Mutating a helical minibinder against a DUF3939 protein

The starting design was a 77-residue minibinder with three helices, modelled with its first helix lying against a DUF3939 domain-containing protein from Planococcaceae. All complex structures were computed, and every effect on binding was estimated from them rather than measured.

Target sequence: MNEQQKDIEEFIKVIKEDLMEIYKVSDKQAISVLNDFKLRELIDKHGELVAHYPSQELAKMAYEKKRPVLKLNPNNKLEQEAAEEYIGLLISEIKARYQLSDEETVNLMIDSRFVELFQEDPYFYFHYQPEVVAEQIYNSKR

Starting binder: SRAVDFYADLLRFLSLVQDGLYSDDEIVLAIARFMKKEYEDLTDEGLMTDTQKKRIDRLMVKLEGVIAESEEKIKNQ

Predicted structure:
């Protein structure tokens, strides 16, 4: 088990212990709650975002069968402005680099599934410069 | 790059603070100060483009506010 996997296992263990303490359930019951919540899959897919939540909050979400908010919060103006800025930069890059019209660019972003994927996990894309994402979008149609 | 990753991490941290998802002011202050040090390192190493720096600097204004507010809250405990 590498060092990253050891850190993940320790994080899951802390969440489990918090769940047991908050809700007074057994070790076996806590494991079942976390498995039903699919915590490992959530960490594997969205680990950077999930890891910023306090372990007690993740325990409460798992017990109440709620998922952490992975989409942008519509009431968080900082996130909304950042998403609008990123999309604007991306559109400008596609148009300039590949000499496409507004309509052609929007259609390409839809057809490449960028719009759908960005709504699912915008922070993944914030880790990439728009010109990198523009190239991936354009190459998806070749 | 380090600058793009820093932007995303700073935005996430500030968003979580704004949404009330951190409850410990000393932890918030420690993270905020660590992120300010990383900003200074990026600046000293010249690792931000002009466009990246403009985007990050808008967030740094908010980070300084988080630092000041957290210091005040801890002072009044």
């Amino acid at each position: 088990m590498n060092e990253q996997q050891k850190d993940i296992e320790e994080f899951i263990k802390v969440i489990k212990e918090d769940l047991m303490e908050i809700y007074k359930v057994s070790d076996k019951q806590a494991i079942s709650v976390l498995n039903d919540f699919k915590l490992r899959e959530l960490i594997d897919k969205h680990g950077e975002l999930v890891a910023h939540y306090p372990s007690q909050e993740l325990a409460k979400m798992a017990y109440e069968k709620k998922r952490p908010v992975l989409k942008l919060n519509p009431n968080n103006k900082l996130e909304q402005e950042a998403a609008e800025e990123y999309i604007g930069l991306l559109i400008s890059e596609i148009k300039a680099r590949y000499q496409l019209s507004d309509e052609e660019t929007v259609n390409l972003m839809i057809d490449s599934r960028f719009v759908e994927l960005f709504q699912e996990d915008p922070y993944f894309y914030f880790h990439y410069q728009p010109e990198v994402v523009a190239e991936q979008i354009y190459n998806s149609k070749r | 790059s380090r600058a793009v990753d820093f932007y995303a991490d700073l935005l996430r941290f500030l968003s979580l603070v704004q949404d009330g998802l951190y409850s410990d002011d000393e932890i918030v202050l420690a993270i905020a100060r660590f992120m300010k040090k990383e900003y200074e390192d990026l600046t000293d190493e010249g690792l931000m483009t002009d466009t990246q720096k403009k985007r990050i600097d808008r967030l740094m204004v908010k980070l300084e506010g988080v630092i000041a507010e957290s210091e005040e809250k801890i002072k009044n405990q």

Along helix 1, binder V4, A8, L11 and R12 covered a largely aromatic patch formed by target Y123, F126, H127 and Y128, with binder L11 also reaching target L78 and A82. Hydrogen bonds joined binder D5 to target H127, binder S15 to target N76 and Y123, and binder D19 to target N73 and N76. From helix 3, binder R55 and R58 formed salt bridges with target E85, and binder K62 rested on target L78.

The first mutant combined the binder mutations S15M, D19H and L21Y and was predicted to bind worse than its parent, the starting design. It replaced the hydrogen-bonding residues beside target N76, along with a loop leucine that had no stable contact. The model could not place this mutant reliably, so its new contacts were unknown.

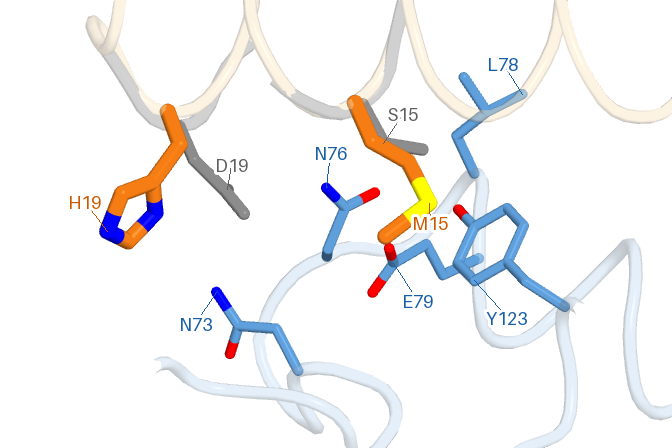
S15M and D19H near target N73, N76, E79 and Y123, with old side chains in gray, new ones in orange and target residues in blue. Dashes in these pictures mark polar contacts in a single prediction; some don't hold up in repeat predictions, and the text doesn't count them.

D9G alone was predicted to weaken binding. Binder D9 had only grazed target H127, yet the mutant had no dependable docking position. So slight a contact explained little, although glycine's flexibility may have destabilized helix 1.

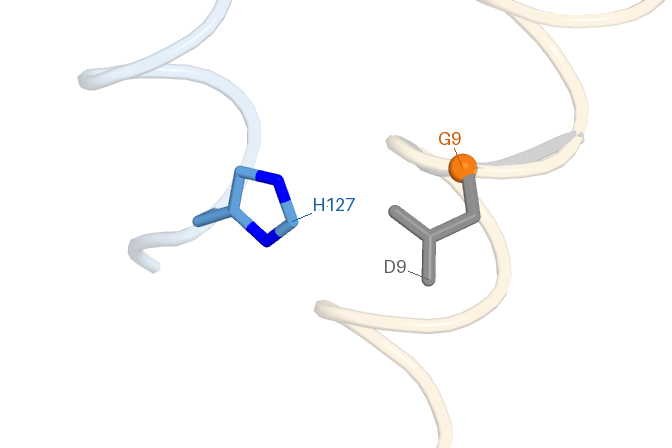
D9G beside target H127.

With V4G and E45N, predicted binding was essentially unchanged, and the parent was kept. Glycine gave up the valine's packing against target H127, Y128 and Q129, while binder position 45 stayed out of contact. New packing of binder Y7 on target F126 and binder Q52 on target Q129 may have offset the loss.

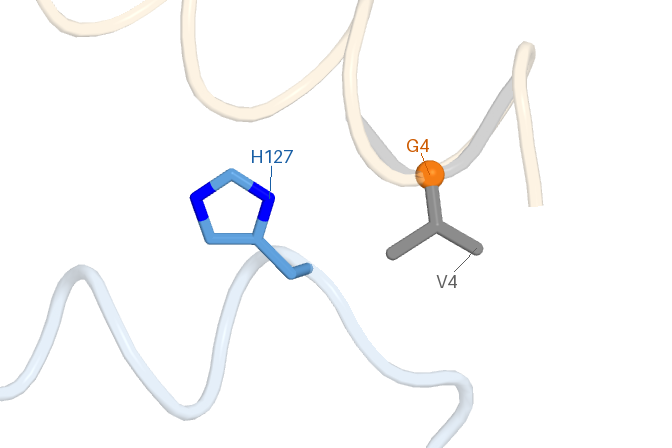
V4G next to target H127.

Y7W, D19E and Q52N together were predicted to strengthen binding, and this mutant became the parent. Binder Y7 had only skimmed the surface, whereas W7 packed against target A82, Y86 and F126, plausibly because its larger ring reached this hydrophobic patch. Binder E19 kept the hydrogen bonds to target N73 and N76 and added packing on N73, while binder N52 remained marginal. The pose also shifted, and no mutation could be credited alone.

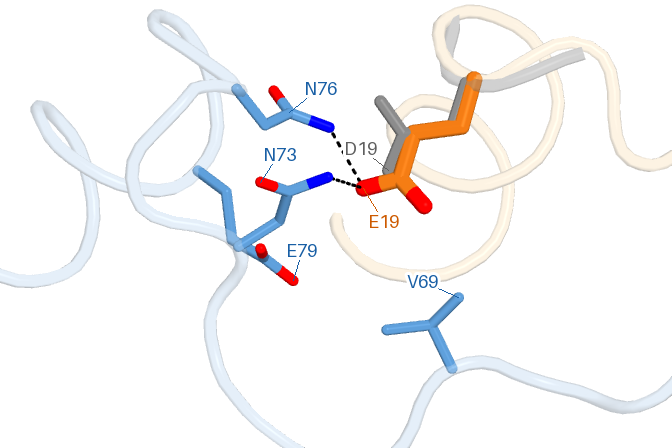
D19E among target V69, N73, N76 and E79.

S15V improved predicted binding and was carried forward. In the parent, binder S15 had lost its hydrogen bond to target Y123 and made only glancing contacts. Valine packed against target N76 and E79, suggesting that a compact nonpolar side chain filled the space better. Binder Q18 also came to rest on target L78 as binder L59 lost that contact.

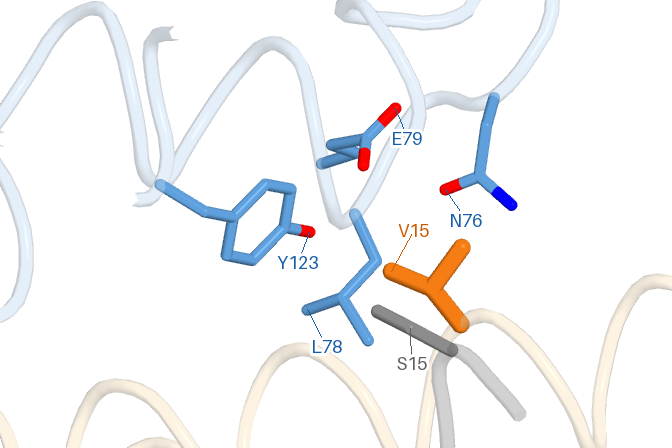
S15V with target N76, L78, E79 and Y123.

The D24V and M35E mutant was far less likely to bind, by the model. Neither original residue had a consistent target contact, so the interface did not explain why no reliable pose emerged. A charge in place of the helix 2 methionine, or a valine in the loop, may have disturbed the binder's own fold.

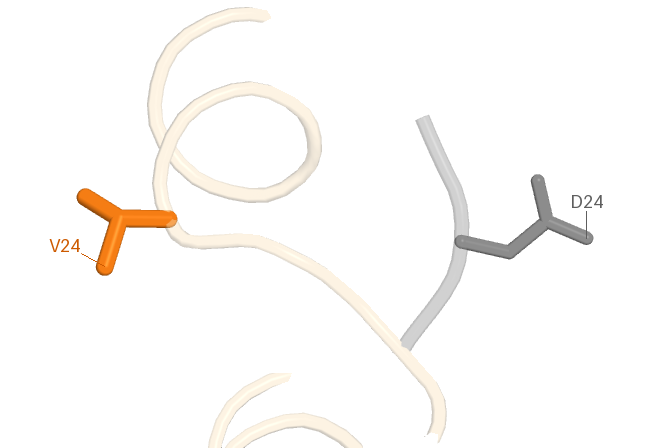
D24V, with no target residue near enough to be drawn.

Combining D9N, E19Q and Y22W sharply reduced predicted binding. In the parent, binder D9 brushed target K38 and H127, binder E19 bonded to target N73 and N76, and binder Y22 lay against target K65. Glutamine would have removed a negative charge near target E79, but any such relief did not rescue the mutant, whose placement was too uncertain to interpret.

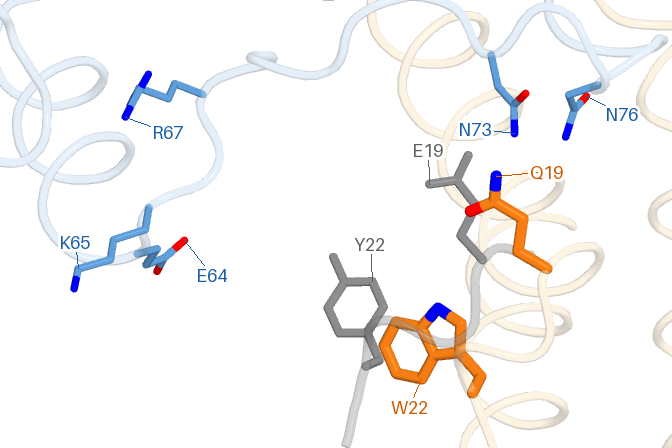
E19Q and Y22W with target E64, K65, R67, N73 and N76.

D5M with Y22H was expected to give a weaker binder. Methionine replaced a hydrogen bond to target H127 with packing, and histidine lost the tyrosine's contact with target K65. In the shifted pose, binder S1 and D9 gained hydrogen bonds to target Q129 and H127, respectively, which apparently did not compensate.

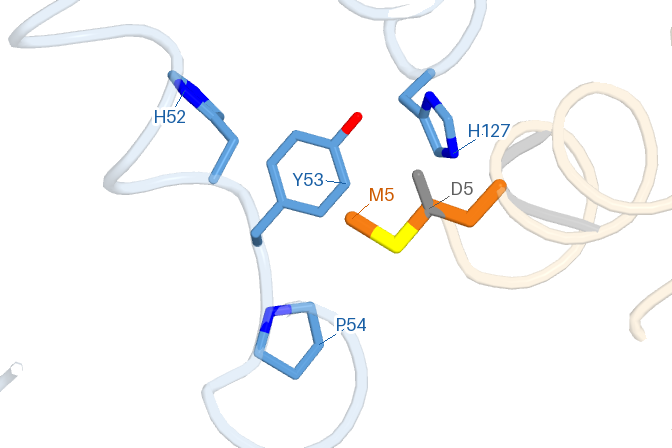
D5M with target H52, Y53, P54 and H127.

The L21A, I27D and K62A mutant was predicted to bind better and became the parent. Binder positions 27 and 62 lost their packing on target M61 and L78, respectively, and binder A21 only grazed target P54 and E57. The gain may instead have come from the accompanying change of pose, in which binder D9 hydrogen-bonded to target H52, binder R12 bonded to the backbone of target L49, and binder W7 packed on target A82.

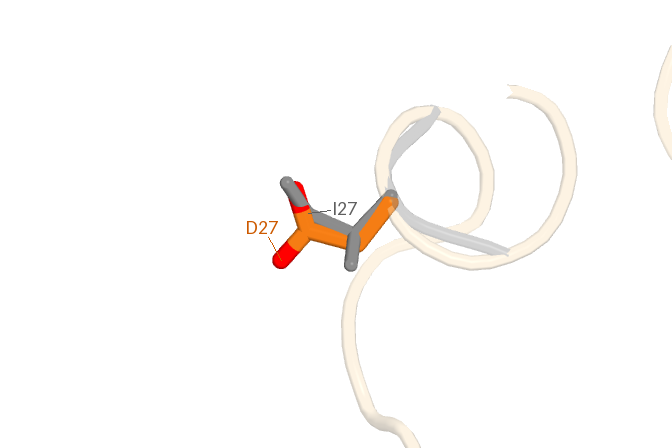
I27D, with no target residue close enough to show.

D5A and R58K improved predicted binding, and both were kept. Alanine gave up the hydrogen bond to target H127, lysine preserved the salt bridge to target E85, and binder D9 came near the like charge of target E48. These contacts did not explain the improvement, though alanine's preference for helices could have contributed.

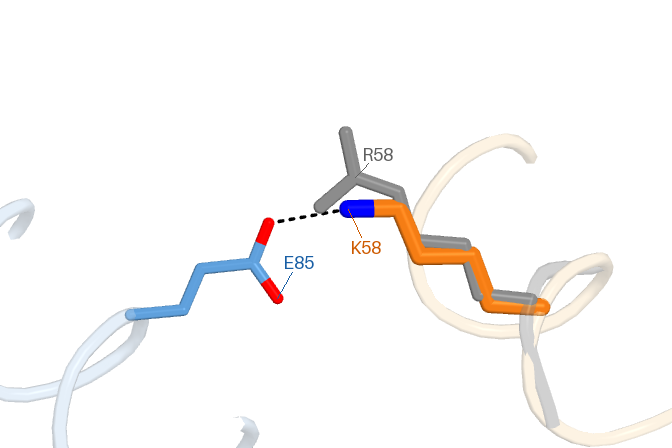
R58K facing target E85.

With D9Y, L16I and Q18S, the design was predicted to bind much worse. Tyrosine lost the aspartate's hydrogen bonds to target H52 and H127, and isoleucine lost the leucine's packing on target H52 and Y53. Serine still bonded to target N76 but no longer packed on target L78. Binder R12 also let go of target L49 and H52, suggesting that the grip around H52 had loosened as a whole.

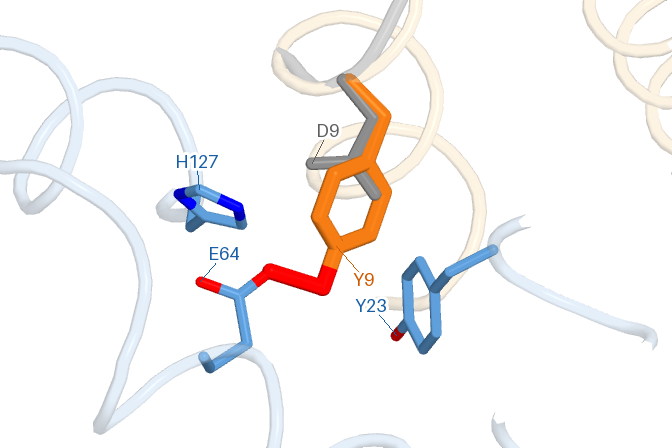
D9Y with target Y23, E64 and H127.

S1F plus A21H was predicted to weaken binding. Phenylalanine found only a faint contact with target H127, and histidine lost the alanine's packing on target Y53. The binder shifted, separating its D9 from target H52 and its L11 from target L78, which may have accounted for the decline.

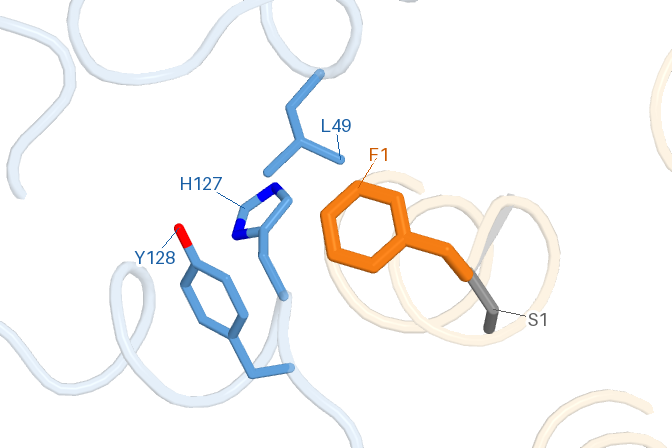
S1F near target L49, H127 and Y128.

L16F and E19W made the design far less likely to bind, by the model. Binder L16 had fitted against target H52 and Y53, and binder E19 had bonded to target N73 and N76. No trustworthy pose was found for the mutant. The large rings may have crowded these sites, and tryptophan cannot accept hydrogen bonds as a carboxylate does.

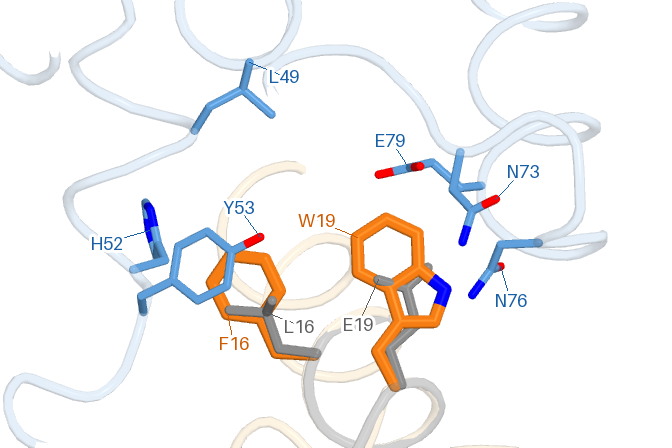
L16F and E19W with target H52, Y53, N73 and N76.

For A5V with E19L, predicted binding was greatly reduced, and the model could not settle on a complex. Binder A5 had hardly touched target H127, whereas leucine at binder position 19 could not supply the side-chain hydrogen bonds to target N73 and N76. That loss was a plausible cause, but valine is also less suited to a helix than alanine.

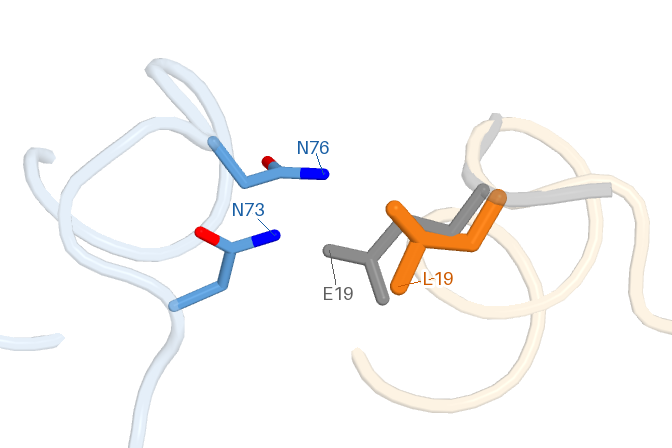
E19L beside target N73 and N76.

The A8L, D9N and Y22F mutant was expected to be a much weaker binder. Binder A8 had sat against target F126 and H127, where leucine may have been too large. The other mutations altered binder D9, which bonded to target H52 and H127, and binder Y22, which lay on target P54. Without a reliable pose, the cause remained open.

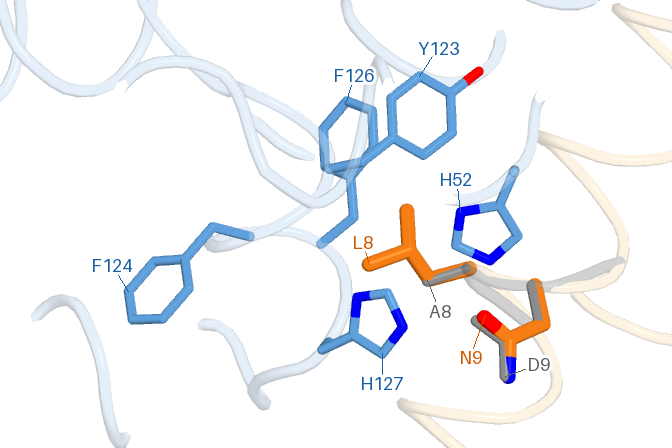
A8L and D9N with target H52, Y123, F126 and H127.

V4S, Q18S and K58R together were predicted to weaken binding greatly. The local changes looked modest: binder S4 lost packing on target H127 but bonded to the backbone of target Q129, binder S18 still bonded to target N76, and binder R58 kept the salt bridge to target E85. However, the pose moved, target L78 lost its packing with binder positions 11 and 18, and binder D9 parted from target H52. The earlier mutant containing Q18S shared these losses, though neither isolated that mutation.

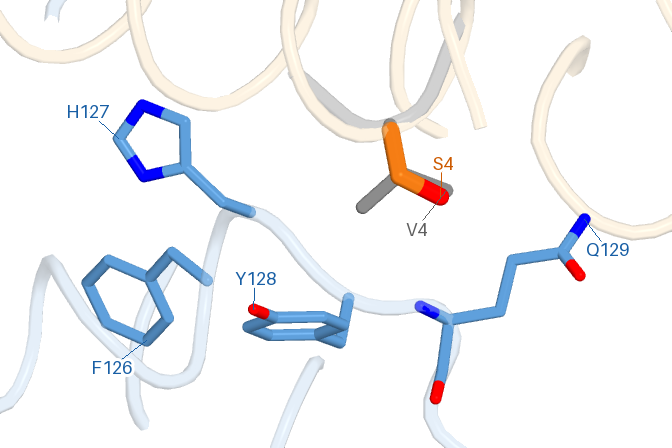
V4S against target F126, H127, Y128 and Q129.

A5D and I31K left predicted binding about the same, and the parent was retained. Binder D5 regained its hydrogen bond to target H127 as binder D9 lost its own, perhaps an even exchange, and binder K31 made no stable contact. This hinted that alanine at position 5 was not essential to the earlier gain.

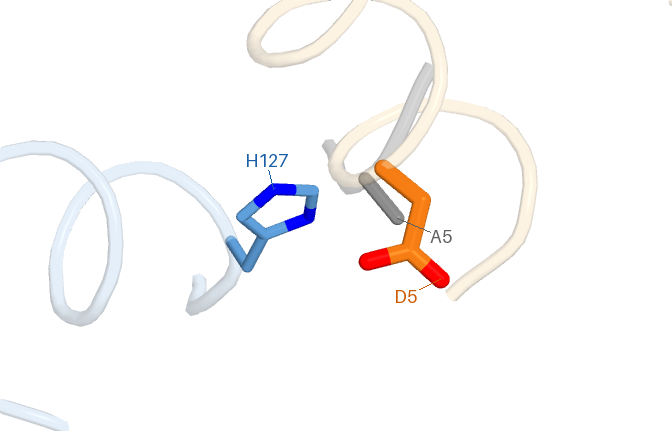
A5D beside target H127.

The best design overall therefore carried D5A, Y7W, S15V, D19E, L21A, I27D, Q52N, R58K and K62A. It was predicted to bind far better than the starting design, and its interface was modelled with confidence.

Final binder: SRAVAFWADLLRFLVLVQEGAYSDDEDVLAIARFMKKEYEDLTDEGLMTDTNKKRIDKLMVALEGVIAESEEKIKNQ

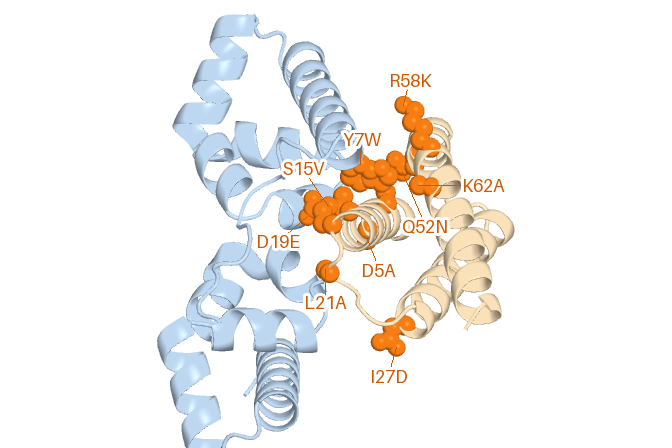
The final complex, with the target in pale blue, the binder in pale orange and side chains that differ from the start as orange spheres.

For this target, the predictions favored an interface carried mainly by helix 1. Its nonpolar face used binder V4 and a small A8 around target H127, a large aromatic W7 on target A82, Y86 and F126, and binder L11 and L14 on target L78. A compact valine at binder position 15, against target N76 and E79, was the only improvement traced to a single mutation.

Around that face, the favored design placed hydrogen-bonding side chains: binder D9 for target H52 and H127, binder Q18 for target N76, and binder E19 for target N73 and N76. Binder R12 bonded to the backbone of target L49 and paired with target E79. Binder L16, A21 and Y22 covered target H52 to P54, while helix 3 supplied a positive K58 for target E85.

The predictions disfavored glycine at binder position 9. They also disfavored every mutant that removed the acid at position 9 or 19, despite nearby target glutamates, and those that enlarged binder A8 or L16, shortened Q18, or changed D24 and M35 away from the interface. Apart from D9G, these cautions came from combined mutations and were less certain for any one position.